How can a binder grip a surface where exposed glutamates sit beside a small hydrophobic patch? That is the problem posed by this largely helical site on a DUF2180 family protein. The binder is an antibody Fv. Every structure and binding outcome here is computed, and none is measured.

Target sequence: MKMKCYICKEQGKDTDAVAICIVCGMGVCMEHLVREEVPLWKGDYPFPARKMKKTVPRILCVICHEAYQEE

Starting design: VH: QVQLQQSGPRLVRPSQTLSLTCAISGDSGGVIIIKLSWIRQSPSRGLEWLGRTTIGFGRRNDYAVSVKSRITVNPDTSRNQFTLQLNSVTPEDTALYYCAREDIGAKNGIPTRRFYWGQGTLVTVSS VL: QSALTQPASVSGSPGQSITISCTGTSSDIGRRNYVNWYQQHPDKAPKVLLYEVSKHSSGVSSRFSGSKSGNTASLTISGLQAEDQADYHCSSLARSRTWVFGGGTKLTVL

This is the structural model for those sequences.
Amino acid sequence: MKMKCYICKEQGKDTDAVAICIVCGMGVCMEHLVREEVPLWKGDYPFPARKMKKTVPRILCVICHEAYQEE
Amino acid sequence: QVQLQQSGPRLVRPSQTLSLTCAISGDSGGVIIIKLSWIRQSPSRGLEWLGRTTIGFGRRNDYAVSVKSRITVNPDTSRNQFTLQLNSVTPEDTALYYCAREDIGAKNGIPTRRFYWGQGTLVTVSS
Amino acid sequence: QSALTQPASVSGSPGQSITISCTGTSSDIGRRNYVNWYQQHPDKAPKVLLYEVSKHSSGVSSRFSGSKSGNTASLTISGLQAEDQADYHCSSLARSRTWVFGGGTKLTVL
């Protein structure tokens, strides 16, 4: 069983997911995901975290991305 | 291409309810989230955001504190329109009212946004 | 008493660059990168020029640019043209998913 894009499913379409949204955990296709490059942070409690040079990709569905940005 | 056409009365008496309609026409392919807003403009206060209904796998309303107790924004998808209702109006509610739509989607992992505004409706609140 | 402060007027000559400021607080402009700029010609609805501080709305000239530092956002118009004569507004996301506008700036092209 292939994981399906949940947004396409709500639109009555059957599309394979290519990623999982890190916020809601749902499968999303290429047309409904948002990809960001985010910095890695390193720190030991109780010291403040510091920003590393390396970045990693973050995948959100467009719905979670929009909701998260306005909070 | 989306177009917004406003309608509603131009004169409303104090204490009554102001009701405006924004009709939506045209094509907006690729849209996942739709934000439908009302904004008003007056010489004394300039542009003022009143509220919004957001449609995208559910629905949410957000309203400006100054009008939160009196405002309702409702979508009507069956008629392809949305409405503003503002209760208990006073002369301070006299303004040019705009409806606006923001369409949000994604392409190649990048969010896309498109903006549409109605033509404006001048509403006078007076005896 | 607008939530965001803009100069009442700005002027410039054709070909020059001008900058319009929009100052708020740590609760709006200083909180997130959600600032919009609007152009409004007489008797017309506002048109979104920039969103998310610096991103261009569809069809907007690269002569318009945006930036933000601390609690102040800026709109810069380079290569000023007669058609740029209009009112310019800013807006910002504020707390609790609400939006606030500046008081507007009248740009006169000399």

HC and LC mark the binder's heavy and light chains, each numbered sequentially. Every trial starts from the working design, the best so far.

Q: Does I to T at HC position 32, in CDR-H1, damage the interface?

A: No, it is predicted to benefit binding, and it enters the working design. Threonine keeps isoleucine's contacts with target I7, V62 and I63 but no longer meets target H32. A smaller side chain may fit this patch more comfortably.

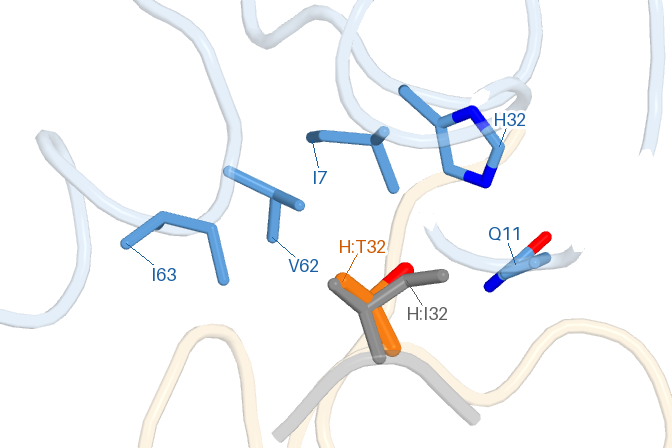
I to T at HC position 32, with the old side chain gray, the new one orange, and target I7, Q11, H32, V62 and I63 blue. Dashes in these pictures mark polar contacts in a single prediction; the text follows the consensus of the predictions, so the two can differ.

Q: What does R to K at HC position 52, in CDR-H2, do to binding strength?

A: Predicted strength is about the same, so arginine stays. Both positive side chains form a salt bridge with target E70.

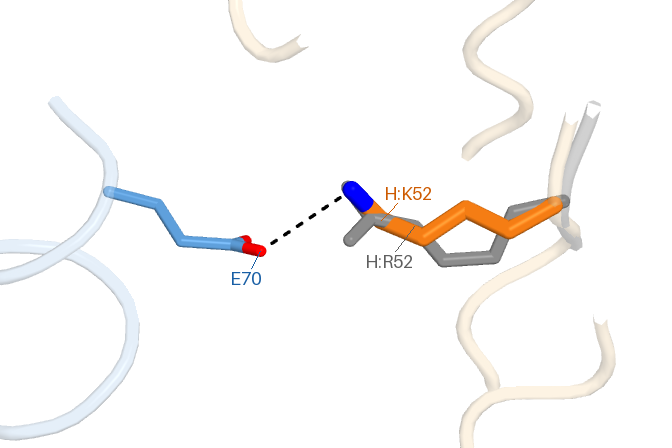
R to K at HC position 52, beside target E70.

Q: Would G to V at HC position 105, in CDR-H3, make a stronger or weaker binder?

A: Weaker, by prediction, so glycine stays. Glycine grazes target V62, whereas valine makes no lasting contact, although HC T32 now reaches target H32 and HC I33 reaches target V62. Valine's branching may disturb the loop, but the contacts do not settle the cause.

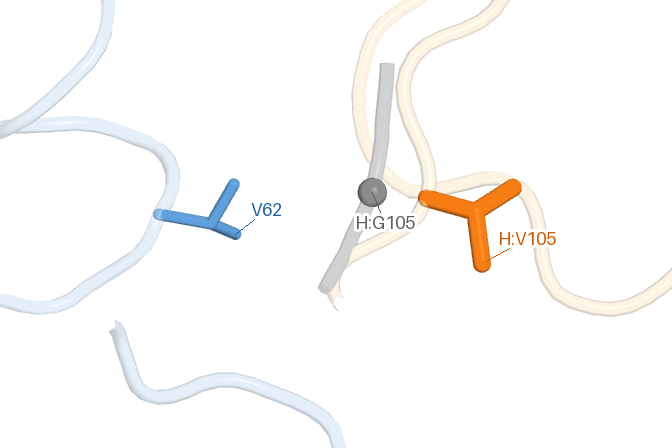
G to V at HC position 105, beside target V62.

Q: How does T to V at HC position 32 affect the bound state?

A: Its modelled stability is essentially unaltered, and threonine stays. The similarly shaped valine also rests against target I7, V62 and I63, suggesting that threonine's hydroxyl is dispensable.

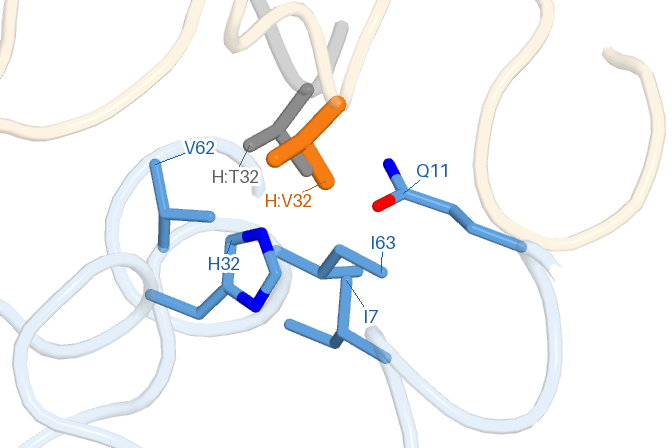
T to V at HC position 32, with target I7, V62 and I63.

Q: Do R to K at LC position 32 and Y to L at LC position 34, both in CDR-L1, damage the interface?

A: No, binding is expected to benefit, and both replacements are kept. Arginine hydrogen-bonds to the backbone of target E71, while lysine bonds to that of Y68 and Q69. Leucine keeps tyrosine's contact with target Q69 and adds E70. Nearby, LC E52 gains a hydrogen bond to target Q69, and LC R97 loses its salt bridge to target E71. The pair may fit the helix end better, though neither can be credited alone.

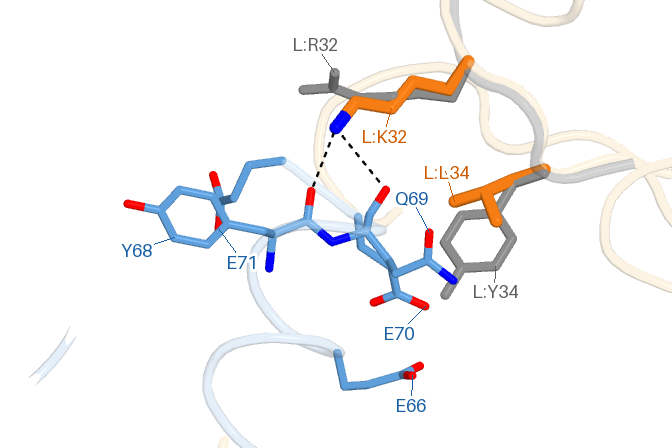
R to K at LC position 32 and Y to L at LC position 34, with target Y68 through E71.

Q: What do T to I at HC position 32 and P to V at HC position 111, in CDR-H3, do to binding strength?

A: Computed strength holds, and neither is kept. Isoleucine regains target H32, while valine adds target H65 to proline's contact with V34. LC R97 trades its salt bridge with target E70 for packing. Gains and losses may cancel.

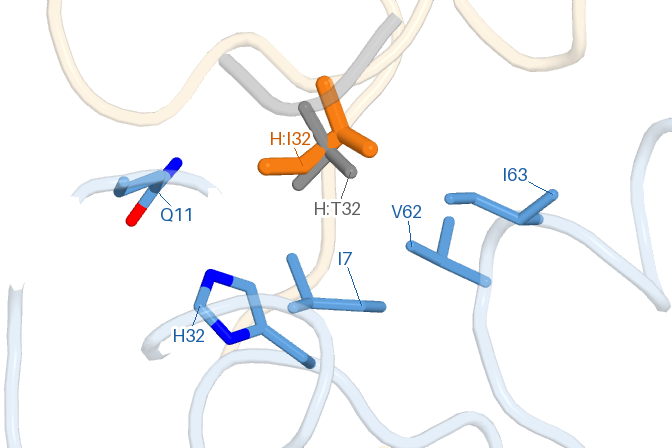
T to I at HC position 32, with target I7, H32, V62 and I63.

Q: Would E to S at LC position 52, in CDR-L2, make a stronger or weaker binder?

A: Neither, by prediction, so glutamate stays. The shorter serine drops the hydrogen bond to target Q69, and LC K32 loses its bond to that residue's backbone. These bonds appear to contribute little.

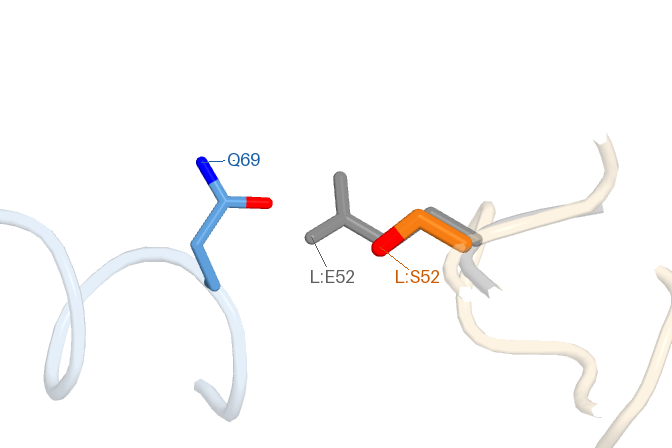
E to S at LC position 52, beside target Q69.

Q: How do R to Y at HC position 52 and K to H at LC position 32 affect the bound state?

A: It is modelled as about equally stable, and neither is adopted. Tyrosine only brushes target E70, giving up the salt bridge. Histidine lies against target E71 without lysine's backbone bonds to Y68 and Q69. HC F57 gains contact with target E66, A67 and E70, which may compensate.

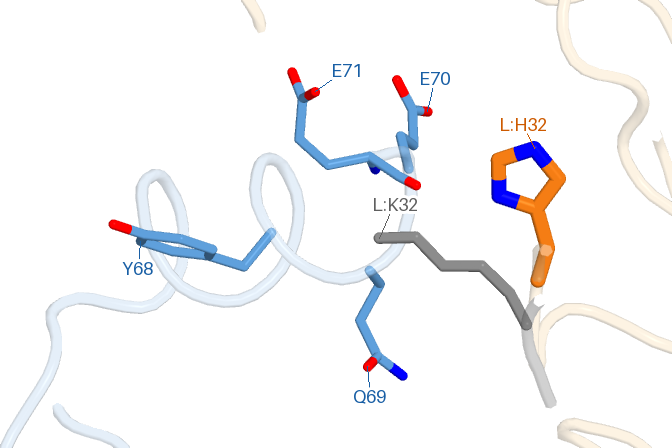
K to H at LC position 32, with target Y68 through E71.

Q: Does T to M at HC position 32 damage the interface?

A: Yes, predicted binding suffers greatly, and threonine stays. No reliable pose emerges, so methionine's contacts are unknown. Its long side chain may not fit where threonine meets target I7, V62 and I63.

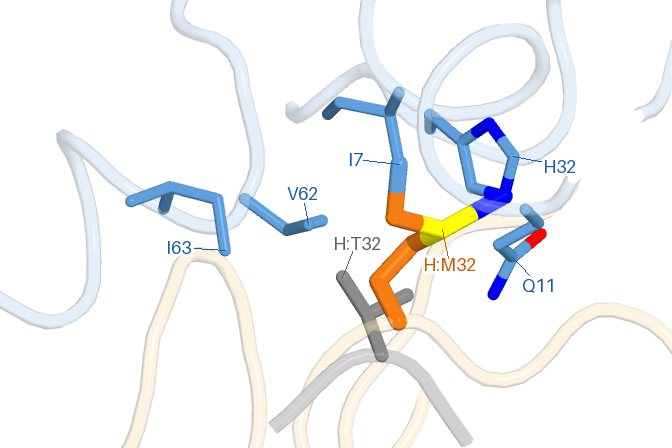
T to M at HC position 32, with target I7, V62 and I63.

Q: What does K to N at HC position 35, in CDR-H1, do to binding strength?

A: Predicted strength is little affected, and lysine stays. The short, neutral asparagine loses the salt bridges to target E66 and E70. New hydrogen bonds, from the HC V31 backbone to target Q11 and from LC R31 to the target E70 backbone, may offset this.

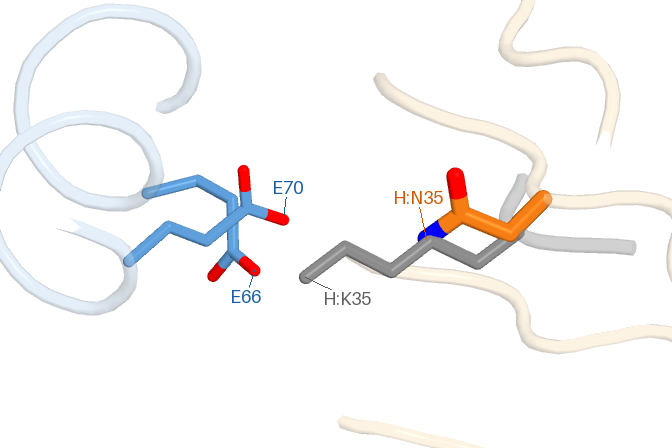
K to N at HC position 35, with target E66 and E70.

Q: Would L to I at LC position 93, in CDR-L3, make a stronger or weaker binder?

A: Neither; the prediction is comparable, and leucine stays. Both isomers sit against target E70, so the branch point seems unimportant.

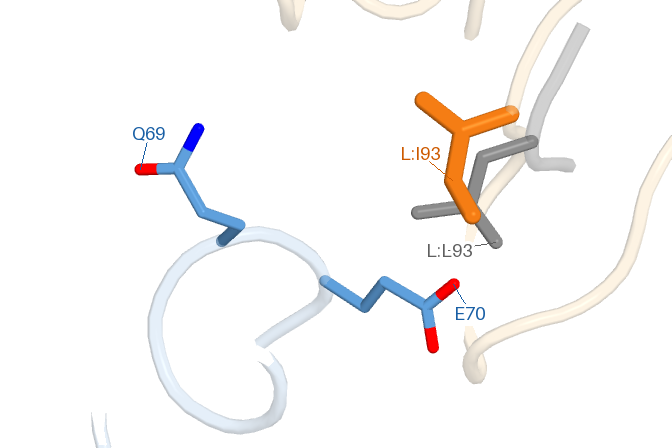
L to I at LC position 93, with target Q69 and E70.

Q: How does T to A at HC position 32 affect the bound state?

A: Its computed stability is much the same, and threonine stays. Alanine touches target I7 and V62 but misses I63. HC I33 picks up target V62, while HC I104 and A106 lose contacts. The position seems to tolerate shrinking better than lengthening.

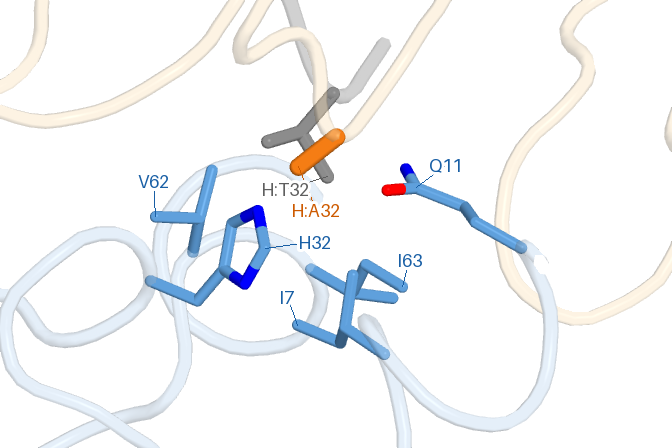
T to A at HC position 32, with target I7, V62 and I63.

Q: Does S to A at LC position 96, in CDR-L3, damage the interface?

A: No, binding is expected to hold, and serine stays. Neither residue steadily contacts the target, which probably explains why the hydroxyl is not missed.

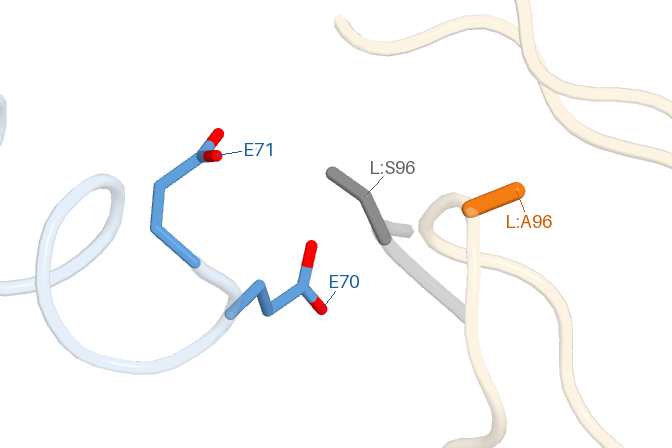
S to A at LC position 96, with target E70 and E71.

Q: What does P to K at HC position 111 do to binding strength?

A: Predicted strength increases, and lysine joins the working design. Proline touches only target V34. Lysine lies along target V34, V62 and H65, hydrogen-bonds to H65 and Q69, and forms a salt bridge with E66. HC R113 also gains a hydrogen bond to target Q69. Lysine seems to suit both sides of this site's chemistry, covering hydrophobic residues with its carbon chain while its charged tip reaches polar ones.

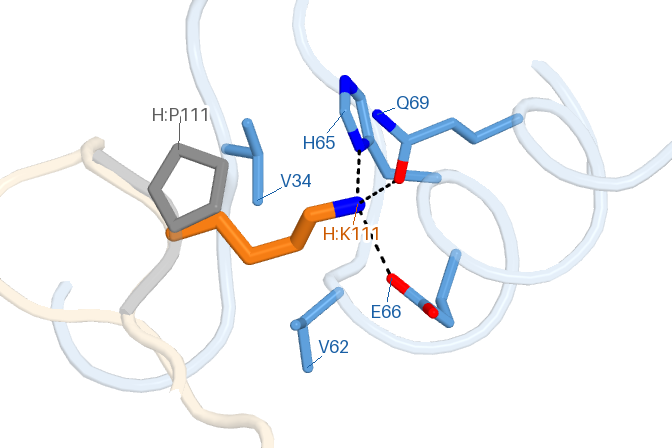
P to K at HC position 111, with target V34, V62, H65, E66 and Q69.

Q: Would R to F at LC position 97, in CDR-L3, make a stronger or weaker binder?

A: Neither, as modelled, so arginine stays. Its salt bridge with target E70 gives way to a ring resting on E70 and E71. HC R60 now pairs with target E70, perhaps making up for the lost charge.

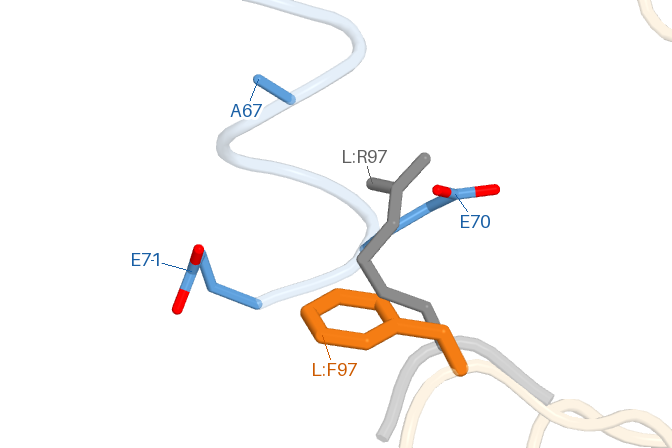
R to F at LC position 97, with target A67, E70 and E71.

Q: How do G to L at HC position 109 and K to N at HC position 111, both in CDR-H3, affect the bound state?

A: It is predicted to be greatly destabilised, and neither is kept. Glycine's backbone hydrogen bond to the backbone of target R35 disappears, as does lysine's whole network, and neither new residue holds a contact. The loop probably loses two anchors, but their shares of the cost cannot be separated.

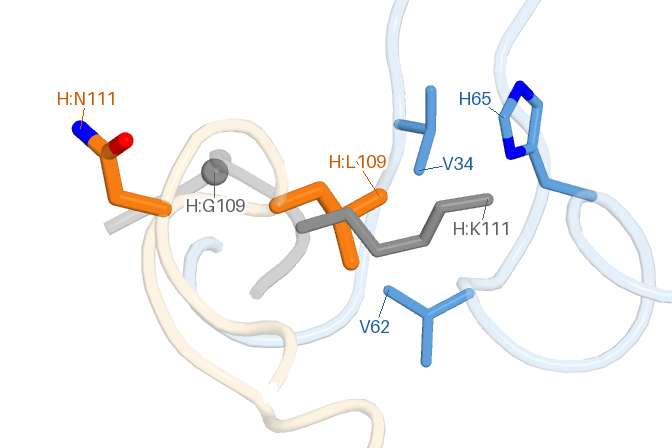
G to L at HC position 109 and K to N at HC position 111, with the old binder laid onto the new pose beside target V34, V62 and H65.

Q: Do G to L at HC position 105 and K to G at LC position 32 damage the interface?

A: No, predicted binding holds, and the working design stands. Leucine loses the faint contact with target V62, and removing lysine gives up its contacts with target Y68, Q69 and E71. In possible compensation, LC R31 bonds to the target E70 backbone, and HC E102 no longer sits near the like-charged target E66.

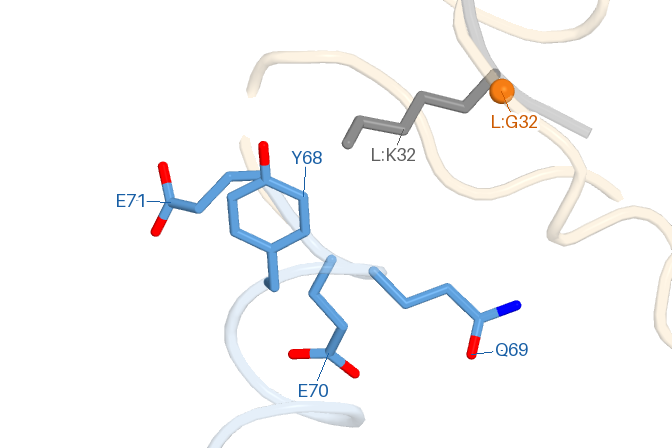
K to G at LC position 32, with target Y68 through E71.

The best design overall carries I to T at HC position 32, P to K at HC position 111, R to K at LC position 32 and Y to L at LC position 34. It is predicted to bind far better than the start, with a confidently modelled interface.

Final design: VH: QVQLQQSGPRLVRPSQTLSLTCAISGDSGGVTIIKLSWIRQSPSRGLEWLGRTTIGFGRRNDYAVSVKSRITVNPDTSRNQFTLQLNSVTPEDTALYYCAREDIGAKNGIKTRRFYWGQGTLVTVSS VL: QSALTQPASVSGSPGQSITISCTGTSSDIGRKNLVNWYQQHPDKAPKVLLYEVSKHSSGVSSRFSGSKSGNTASLTISGLQAEDQADYHCSSLARSRTWVFGGGTKLTVL

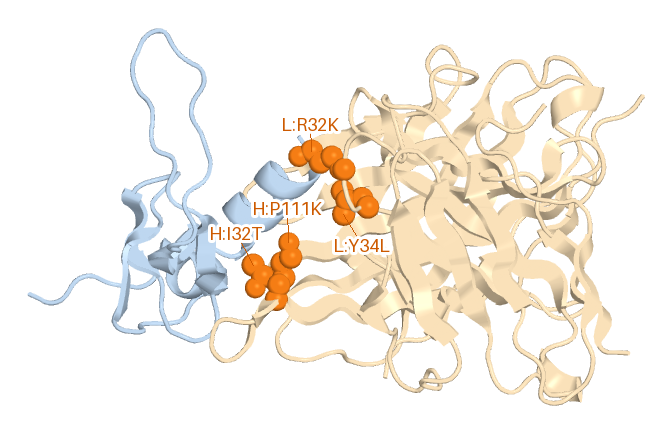
The final complex, with the target pale blue, the binder pale orange and the side chains that differ from the start as orange spheres.

For this target, the predictions favor a small side chain at HC position 32, against target I7, V62 and I63, with threonine, valine and alanine comparable. HC I33 and F57 also cover this patch. At HC position 111 they favor lysine, which spans target V34 to E66, with HC G109 bonding to the target R35 backbone nearby. At the helix end they favor LC K32 and L34 as a pair, although that lysine can be exchanged alongside other replacements.

HC K35, R52 and R113 and LC R97 supply positive charge around target E66 and E70, yet several of these salt bridges can be lost at little predicted cost when other contacts form. The predictions argue against methionine at HC position 32, against losing the contacts of HC G109 and K111 together, and against valine at HC position 105, though leucine there is tolerated in combination.